# Nanobody design against an isochorismatase family protein

Target, a bacterial isochorismatase family protein: MHEHWSASGFANTDLDFLLKQHHVSRVVLIGMRANTCIETTARFAQELGYHVTLIKDAIAAFRPEEMQATFELNAPTYAHAILTGEEFISGLPHAATSP

Starting nanobody, numbered sequentially like the target: EVQLQASGGGLVQAGGSLRLSCAASGRTDSIFIAAWFRQAPGKEREFVTAILWAGGAKSYTDSVKGRFTISRDNAKNTVYLEMNSLKPEDTAVYYCATASVYDGVYVTAGPYDFYWGQGTQVTVSS

In silico complex, binder last:
Amino acid sequence: MHEHWSASGFANTDLDFLLKQHHVSRVVLIGMRANTCIETTARFAQELGYHVTLIKDAIAAFRPEEMQATFELNAPTYAHAILTGEEFISGLPHAATSP
Amino acid sequence: EVQLQASGGGLVQAGGSLRLSCAASGRTDSIFIAAWFRQAPGKEREFVTAILWAGGAKSYTDSVKGRFTISRDNAKNTVYLEMNSLKPEDTAVYYCATASVYDGVYVTAGPYDFYWGQGTQVTVSS
Repeated sequence: MHEHWSASGFANTDLDFLLKQHHVSRVVLIGMRANTCIETTARFAQELGYHVTLIKDAIAAFRPEEMQATFELNAPTYAHAILTGEEFISGLPHAATSP
Repeated sequence: EVQLQASGGGLVQAGGSLRLSCAASGRTDSIFIAAWFRQAPGKEREFVTAILWAGGAKSYTDSVKGRFTISRDNAKNTVYLEMNSLKPEDTAVYYCATASVYDGVYVTAGPYDFYWGQGTQVTVSS
């Protein structure tokens, strides 16, 4: 619910610092709004060196046109992967089997 | 942040059923994924199933598909594992785990991405 206060989760926050301290190199984005806060956060993450994944059925906008603009036009320019939740969660066994 | 309480394990005969529960408390408003893992004696902990909190997408390891069902109750912040047609090979300690969003960003999957509950023993006798 981070939609009207800042366009990016990284801007003027310590998120990048915290993620790098935990050796995080991949970010996965969900929430709203697709063409504003999600897109801006994703573009910041790309510029900061993260692998960016969007989960398209866990991302929303107010209008269908906003969803189309995001996933058909904009997201392919900044997202390294655009997955459904099912596709994403099917990949977890390889990543999560060794604590 | 998140505290997990798993329950429902026990001894059951092959072909039987059990239902495990995992209640989450603390910072439950940020849960992104809930998952079940299991560890048999002398073996590595292995993935069993997971559910994406938003939208409810599910994944199962091949050996349990069609026999196990994961579900969640958002109002109770609880995830369930319904285990049917149990086999002796299912004998293990079962762990629940959650991954949380961090300001709308899920950090990558790895050992640091899950908060682990205490396990509950499931024993399937032949």

All structures and binding outcomes here are computed predictions, not laboratory measurements.

## Trial 1: Asp103Asn, Val105Ile and Phe114Leu

Is this variant predicted to be a stronger binder than the starting design, our first baseline?

Result: Yes, stronger. Of these CDR3 positions, only 105 gains steady contact, its longer isoleucine reaching the target's strand residues Val27 and Leu29. The pose shifts, bringing binder Val107 against target Val27 and binder Tyr112 against target Phe88, with a hydrogen bond to that residue's backbone. Better hydrophobic packing may explain the gain, though no change is isolated. All three enter the baseline.

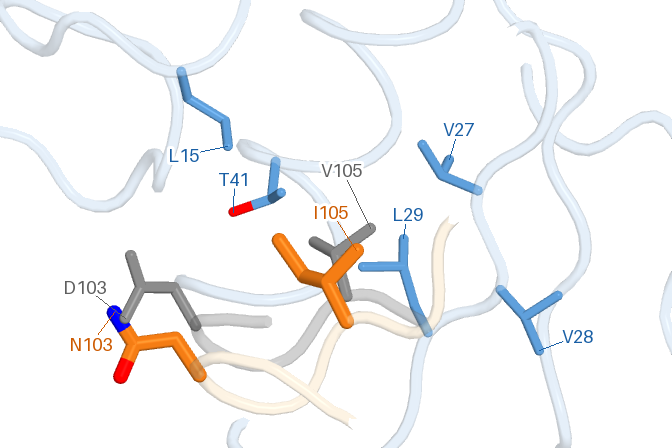
Val105Ile and Asp103Asn with target Leu15, Val27, Val28, Leu29 and Thr41; old side chains are gray, new ones orange and target residues blue. Dashes in these pictures mark polar contacts in a single prediction; the text goes by what most predictions agree on, which may be fewer bonds.

## Trial 2: Ala57Leu and Tyr106Pro

Is predicted binding gained or reduced with this pair?

Result: Reduced, so the baseline stays. In CDR2, Leu57 extends alanine's contact with target Gly85 to Glu86 and Ile89. In CDR3, Pro106 touches target Val28 and Ile30 but loses tyrosine's backbone hydrogen bond with Val28. Proline has no amide hydrogen to donate, making it the likelier culprit.

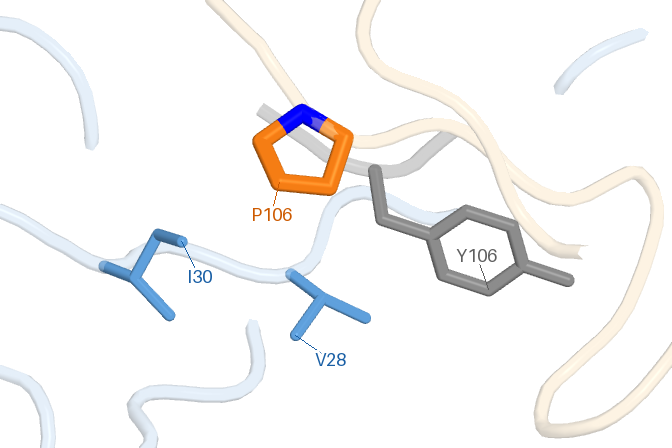
Tyr106Pro with target Val28 and Ile30.

## Trial 3: Ile105Val, Tyr106Trp and Tyr112Glu

Is this version expected to be a better binder than the baseline?

Result: No, far poorer, and it is dropped. No reliable bound arrangement emerges. The changes shorten the side chain on target Val27 and Leu29, enlarge the one on Val28, and put a charge where tyrosine lay against Phe88, Gly91, Leu92 and Ala95. Any of these could disrupt CDR3's fit.

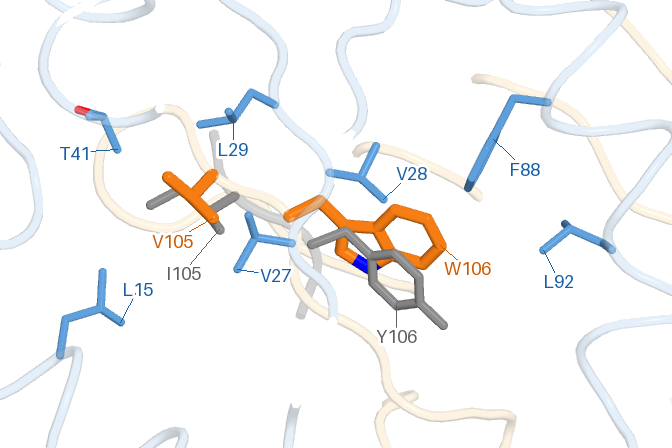
Tyr106Trp and Ile105Val with target residues including Val27, Val28, Leu29 and Phe88.

## Trial 4: Tyr106Phe

Does the modelled variant bind more tightly or more loosely than the baseline?

Result: More loosely, so tyrosine stays. Phenylalanine keeps the backbone bond and packing with target Val28 and adds Phe88. Elsewhere, binder Ile33 loses target Ile89, and binder Val107 loses target Val27. The hydroxyl seems to matter, although the contacts show no partner for it.

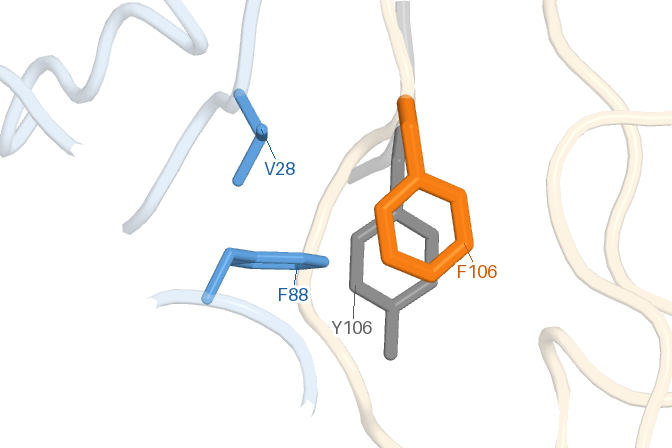
Tyr106Phe with target Val28 and Phe88.

## Trial 5: Ile33Asn

Is this variant a stronger predicted binder than the baseline?

Result: No, much weaker, and it is discarded. Ile33 in CDR1 rests on Phe88 and Ile89 of a target helix, whereas the variant cannot be placed with confidence. Asparagine's polar amide probably suits this greasy surface badly, giving up water without finding hydrogen-bond partners.

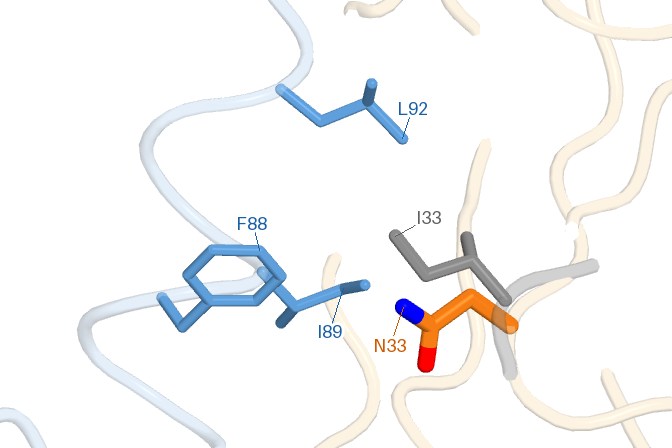
Ile33Asn, laid onto the earlier design's pose, with target Phe88, Ile89 and Leu92.

## Trial 6: Ala35Val, Leu52His and Gly104Val

Do these changes raise or lower computed binding?

Result: They lower it sharply, leaving no dependable pose, and none is kept. In the baseline, Ala35 in CDR1 grazes target Leu92, Leu52 in CDR2 meets target Ile55 and Gly85, and Gly104 in CDR3 forms a backbone hydrogen bond with target Ile30. The valines may crowd their sites, or histidine may be too polar; the trial cannot tell us which.

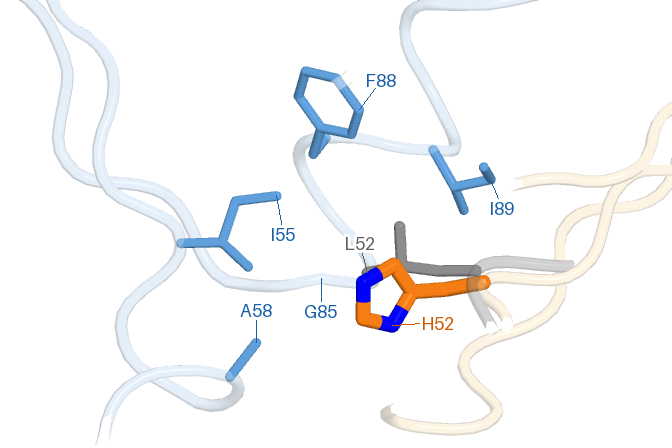
Leu52His, laid onto the earlier design's pose, with target Ile55, Ala58, Gly85, Phe88 and Ile89.

## Trial 7: Ala50Val

Does the prediction make this version a better binder than the baseline?

Result: No, a much poorer one, so alanine remains. Its methyl group in CDR2 sits against target Ile89, and with valine no convincing complex forms. Both residues are hydrophobic, which suggests there is simply no room for a branched side chain.

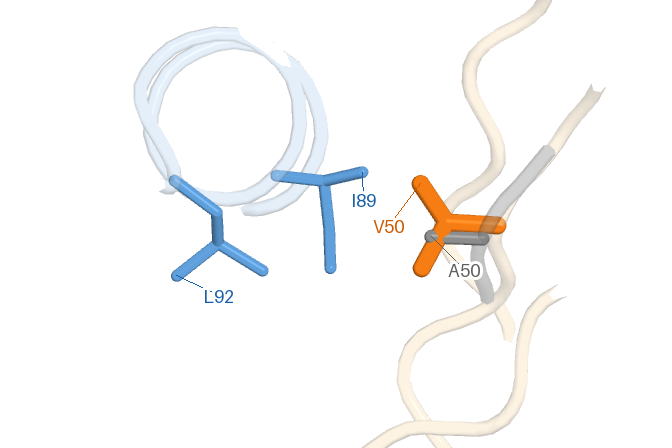
Ala50Val with target Ile89 and Leu92.

## Trial 8: Phe32Trp, Tyr106His and Gly110Leu

Should we expect tighter or looser binding than the baseline's?

Result: Looser, and the baseline stands. In CDR1, Trp32 retains target Val28 and Phe88 but loses Ile30. His106 gives up the backbone bond with target Val28 and only brushes Met1. Leu110, replacing a glycine that grazed target Arg26, takes over the Val28 bond and touches Ile30. The pose shifts, and the rearranged CDR3 apparently fits less well despite new contacts elsewhere.

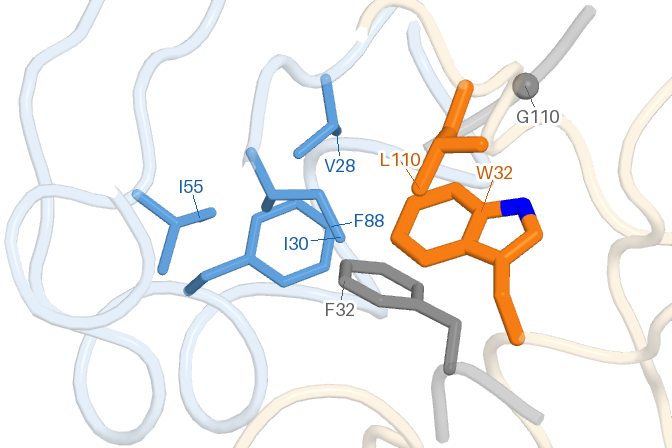
Phe32Trp and Gly110Leu with target Val28, Ile30, Ile55 and Phe88.

## Trial 9: Phe32Val

Is this variant modelled as a stronger binder than the baseline?

Result: No, far weaker, with no trustworthy pose, so phenylalanine stays. Its ring bridges target Val28 and Ile30 on one side and the helix residue Phe88 on the other. Valine is probably too short to fill that space.

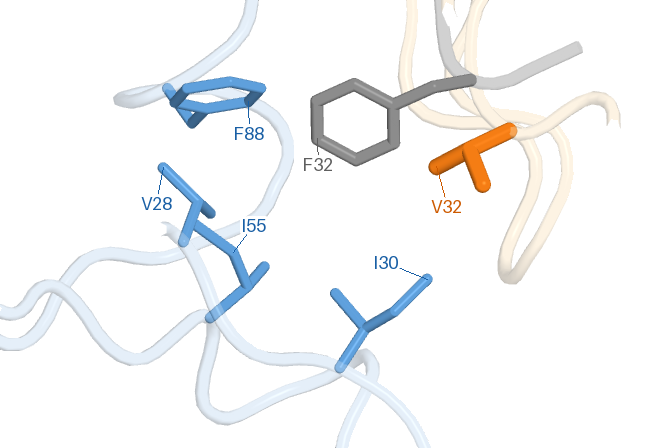
Phe32Val with target Val28, Ile30, Ile55 and Phe88.

## Trial 10: Ala54Leu and Ala109Phe

Is predicted binding gained or reduced here?

Result: Reduced, and neither change is kept. Position 54 in CDR2 stays marginal, skimming target Ala58. In CDR3, Phe109 trades alanine's backbone hydrogen bond to target Ser25 for packing on Phe88, Leu92 and Ala95. The pose moves and binder Tyr112 loses target Phe88, so the new ring may be competing for an occupied surface.

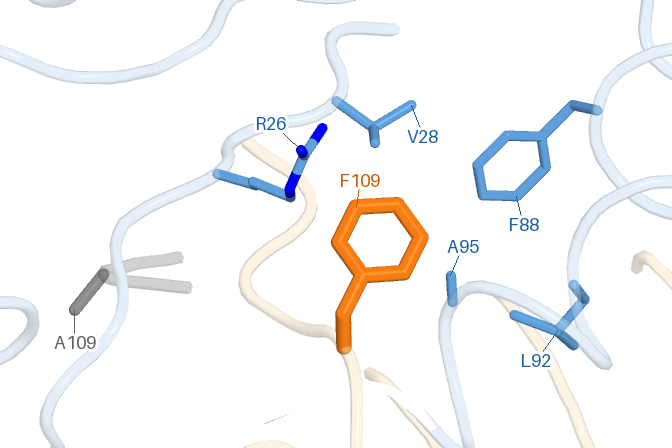
Ala109Phe with target Arg26, Val28, Phe88, Leu92 and Ala95, the old binder laid onto the new pose.

## Trial 11: Val107Ala

Is this version predicted to be a better binder than the baseline?

Result: Yes, better, and it becomes the baseline. Valine in CDR3 touches target Leu19, Val24 and Val27; alanine keeps only Leu19. Meanwhile, binder Tyr112 gains a hydrogen bond to the backbone of target Leu92. The smaller side chain may let the loop settle more comfortably, even while touching less.

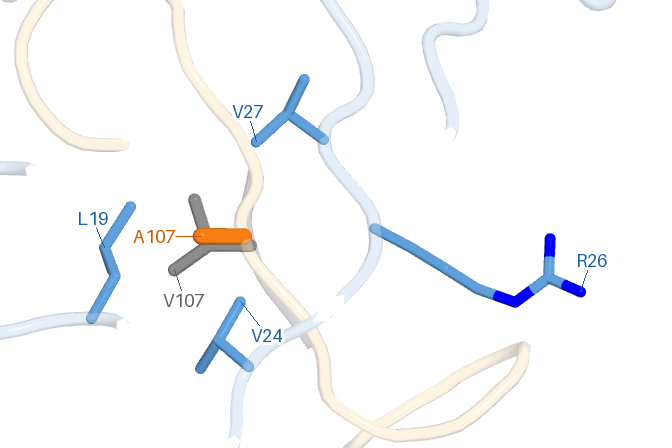
Val107Ala with target Leu19, Val24, Arg26 and Val27.

## Trial 12: Gly55Val and Lys58Thr

Does this variant bind more tightly or more loosely than the baseline in the prediction?

Result: More tightly, and both CDR2 changes carry forward. Glycine has no lasting contact, whereas Val55 leans on the target's loop residues Asp57 and Ala58. Binder position 58 only grazes target Ile89 as either lysine or threonine. The added packing is a plausible cause, but neither change is tested alone.

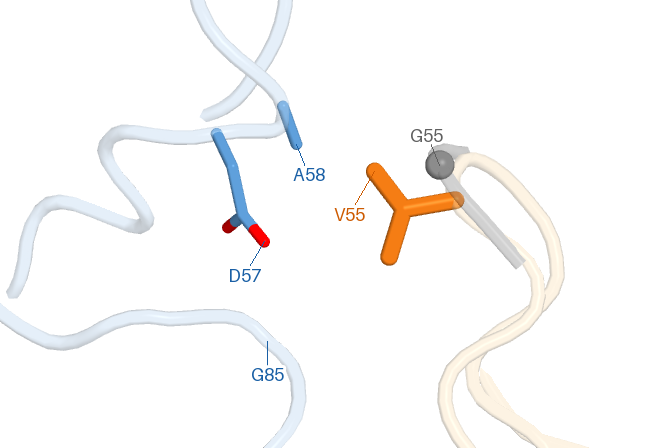
Gly55Val with target Asp57, Ala58 and Gly85.

## Trial 13: Tyr112Phe

Is this variant expected to be a stronger binder than the baseline?

Result: No, about equivalent, and tyrosine is retained. Phenylalanine loses the hydrogen bonds to the backbone of target Phe88 and Leu92 but still covers Phe88, Gly91, Leu92 and Ala95. The ring's packing on the helix therefore seems to matter more than the hydroxyl's bonds.

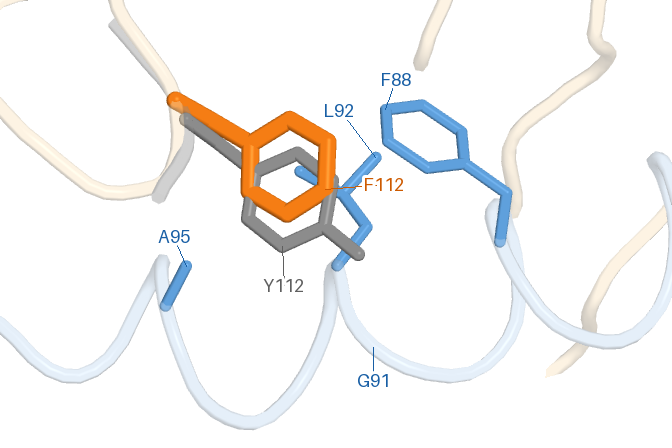
Tyr112Phe with target Phe88, Gly91, Leu92 and Ala95.

## Trial 14: Ser59Ala

Is computed binding gained or reduced with this change?

Result: Neither; it is essentially unchanged, and the baseline keeps serine. Both small CDR2 side chains lie against target Ile89, so serine's hydroxyl appears dispensable.

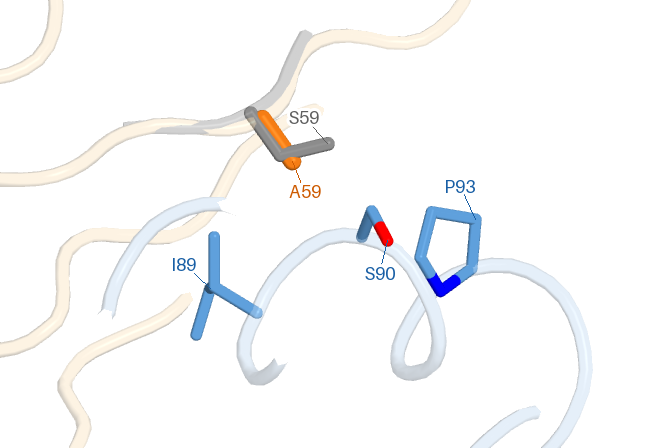
Ser59Ala with target Ile89, Ser90 and Pro93.

## Trial 15: Pro111Ile

Is this version a better predicted binder than the baseline?

Result: No, a poorer one, so proline stays. Pro111 in CDR3 rests on target Ala95, while isoleucine finds no stable contact. Neighbouring Tyr112 also loses its hydrogen bonds and its contact with target Gly91. Proline's rigid backbone may hold this stretch against the helix.

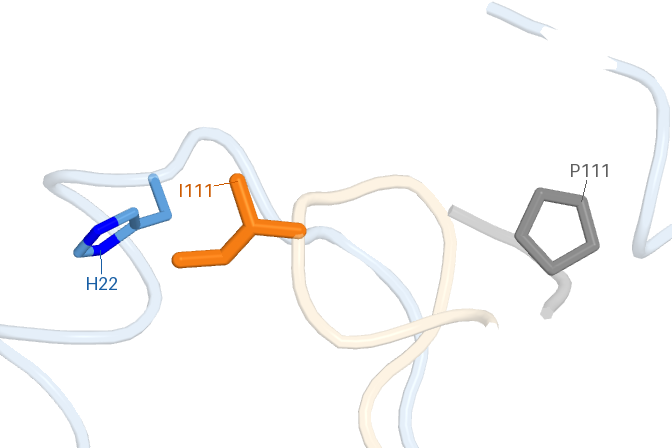
Pro111Ile with target His22, the old binder laid onto the new pose.

## Trial 16: Val101Gln

Is the modelled binding tighter or looser than the baseline's?

Result: Tighter, and Gln101 joins the baseline. This CDR3 position touches target Ile30 both before and after, so the contacts do not explain the gain.

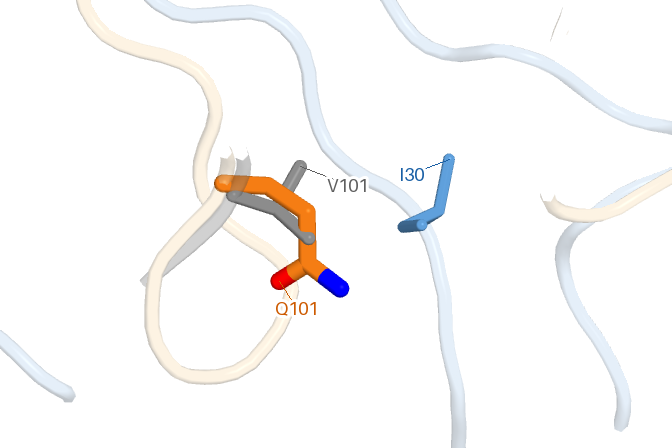
Val101Gln with target Ile30.

## Trial 17: Tyr102Asp, Tyr106Phe and Asp113Glu

Is this variant predicted to bind more strongly than the baseline?

Result: No, more weakly, and it is set aside. Within CDR3, Asp102 loses tyrosine's faint contact with target Met1, Glu113 newly brushes target Thr97, and Phe106 keeps its hold on target Val28. Binder Tyr112 loses its hydrogen bonds and target Gly91. Tyr106Phe, unfavorable alone in trial 4, may account for part of the decline.

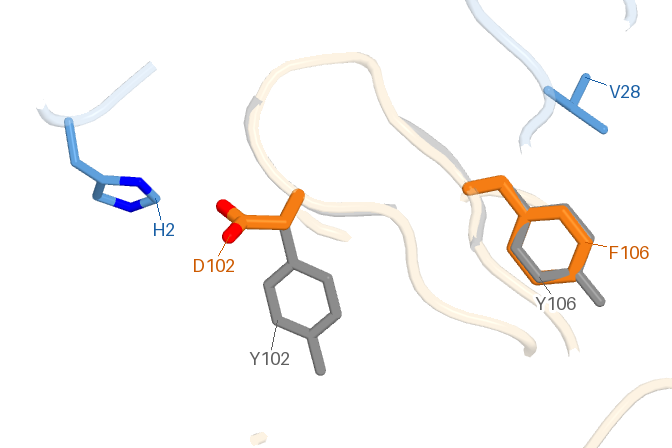
Tyr106Phe and Tyr102Asp with target His2 and Val28.

## Trial 18: Tyr106Phe and Pro111Val

Is expected binding gained or reduced with this pair?

Result: Reduced, leaving the baseline in place. Phe106 again preserves the contacts with target Val28, but Val111 only skims target Ala95, where proline packed, and Thr97. Binder Phe37 loses target Ala96, while binder Leu52 loses its packing and Tyr112 its hydrogen bond with target Phe88. Given trials 4 and 15, both changes could contribute.

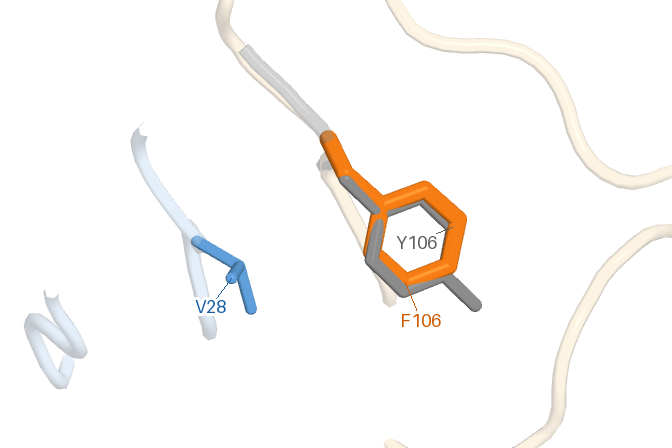
Tyr106Phe with target Val28.

## Trial 19: Thr108Tyr, Tyr112Phe and Leu114His

Does the prediction rate this version a better binder than the baseline?

Result: No, poorer, and it is not adopted. Tyr108 keeps threonine's backbone bond with target Arg26 and reaches Val28, but loses the bond with Ser25. Phe112 now touches only target Leu92 and His94, and His114 loses leucine's light contact with target Ala96. Binder Phe47 also slips from target Leu92 and Pro93 to His94. Since Tyr112Phe alone is neutral, the other changes, or the combination, probably unseat CDR3.

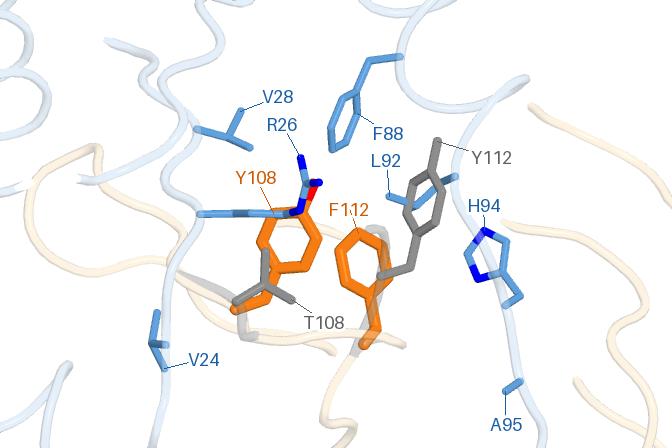
Tyr112Phe and Thr108Tyr with target residues including Arg26, Val28, Phe88, Leu92 and His94.

## The final design

The best design comes from trial 16 and is predicted to bind far better than the start, with a confidently modelled interface. It carries Gly55Val, Lys58Thr, Val101Gln, Asp103Asn, Val105Ile, Val107Ala and Phe114Leu.

Final sequence: EVQLQASGGGLVQAGGSLRLSCAASGRTDSIFIAAWFRQAPGKEREFVTAILWAVGATSYTDSVKGRFTISRDNAKNTVYLEMNSLKPEDTAVYYCATASQYNGIYATAGPYDLYWGQGTQVTVSS

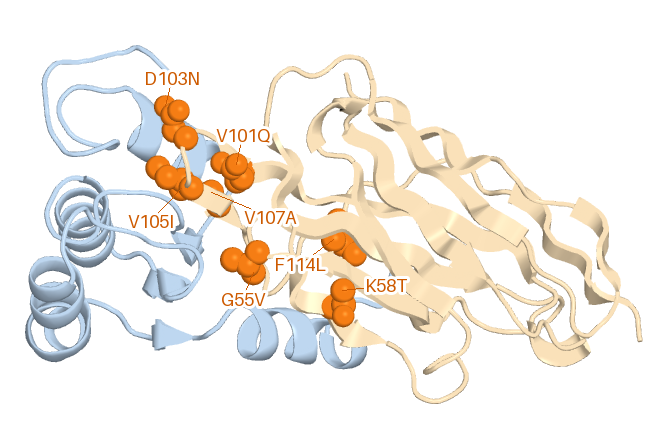
The whole final complex, with the target pale blue, the binder pale orange and side chains that differ from the start as orange spheres.

## What this target wants from a binder

The predictions favor a CDR3 that hydrogen-bonds its backbone along the target's Ser25 to Ile30 stretch, through binder Gly104, Tyr106, Thr108 and Ala109. Here they prefer tyrosine at 106 and a small side chain at 107, with Gln101 beside target Ile30. Hydrophobic Ile105 and Val55 add packing, though each arrives with other changes.

They also favor nonpolar cover for the target helix bearing Phe88, Ile89 and Leu92. On the binder, that means a large ring at 32, hydrophobic Ile33 and Leu52, tiny Ala50, Pro111 and either tyrosine or phenylalanine at 112. Serine and alanine serve equally at 59.

The predictions argue against polarity at binder position 33, shrinking 32, enlarging 50, replacing Pro111 or disturbing the backbone pairing. Added bulk is no guarantee of better predicted binding: a new contact seems to help only when the existing ones stay well seated.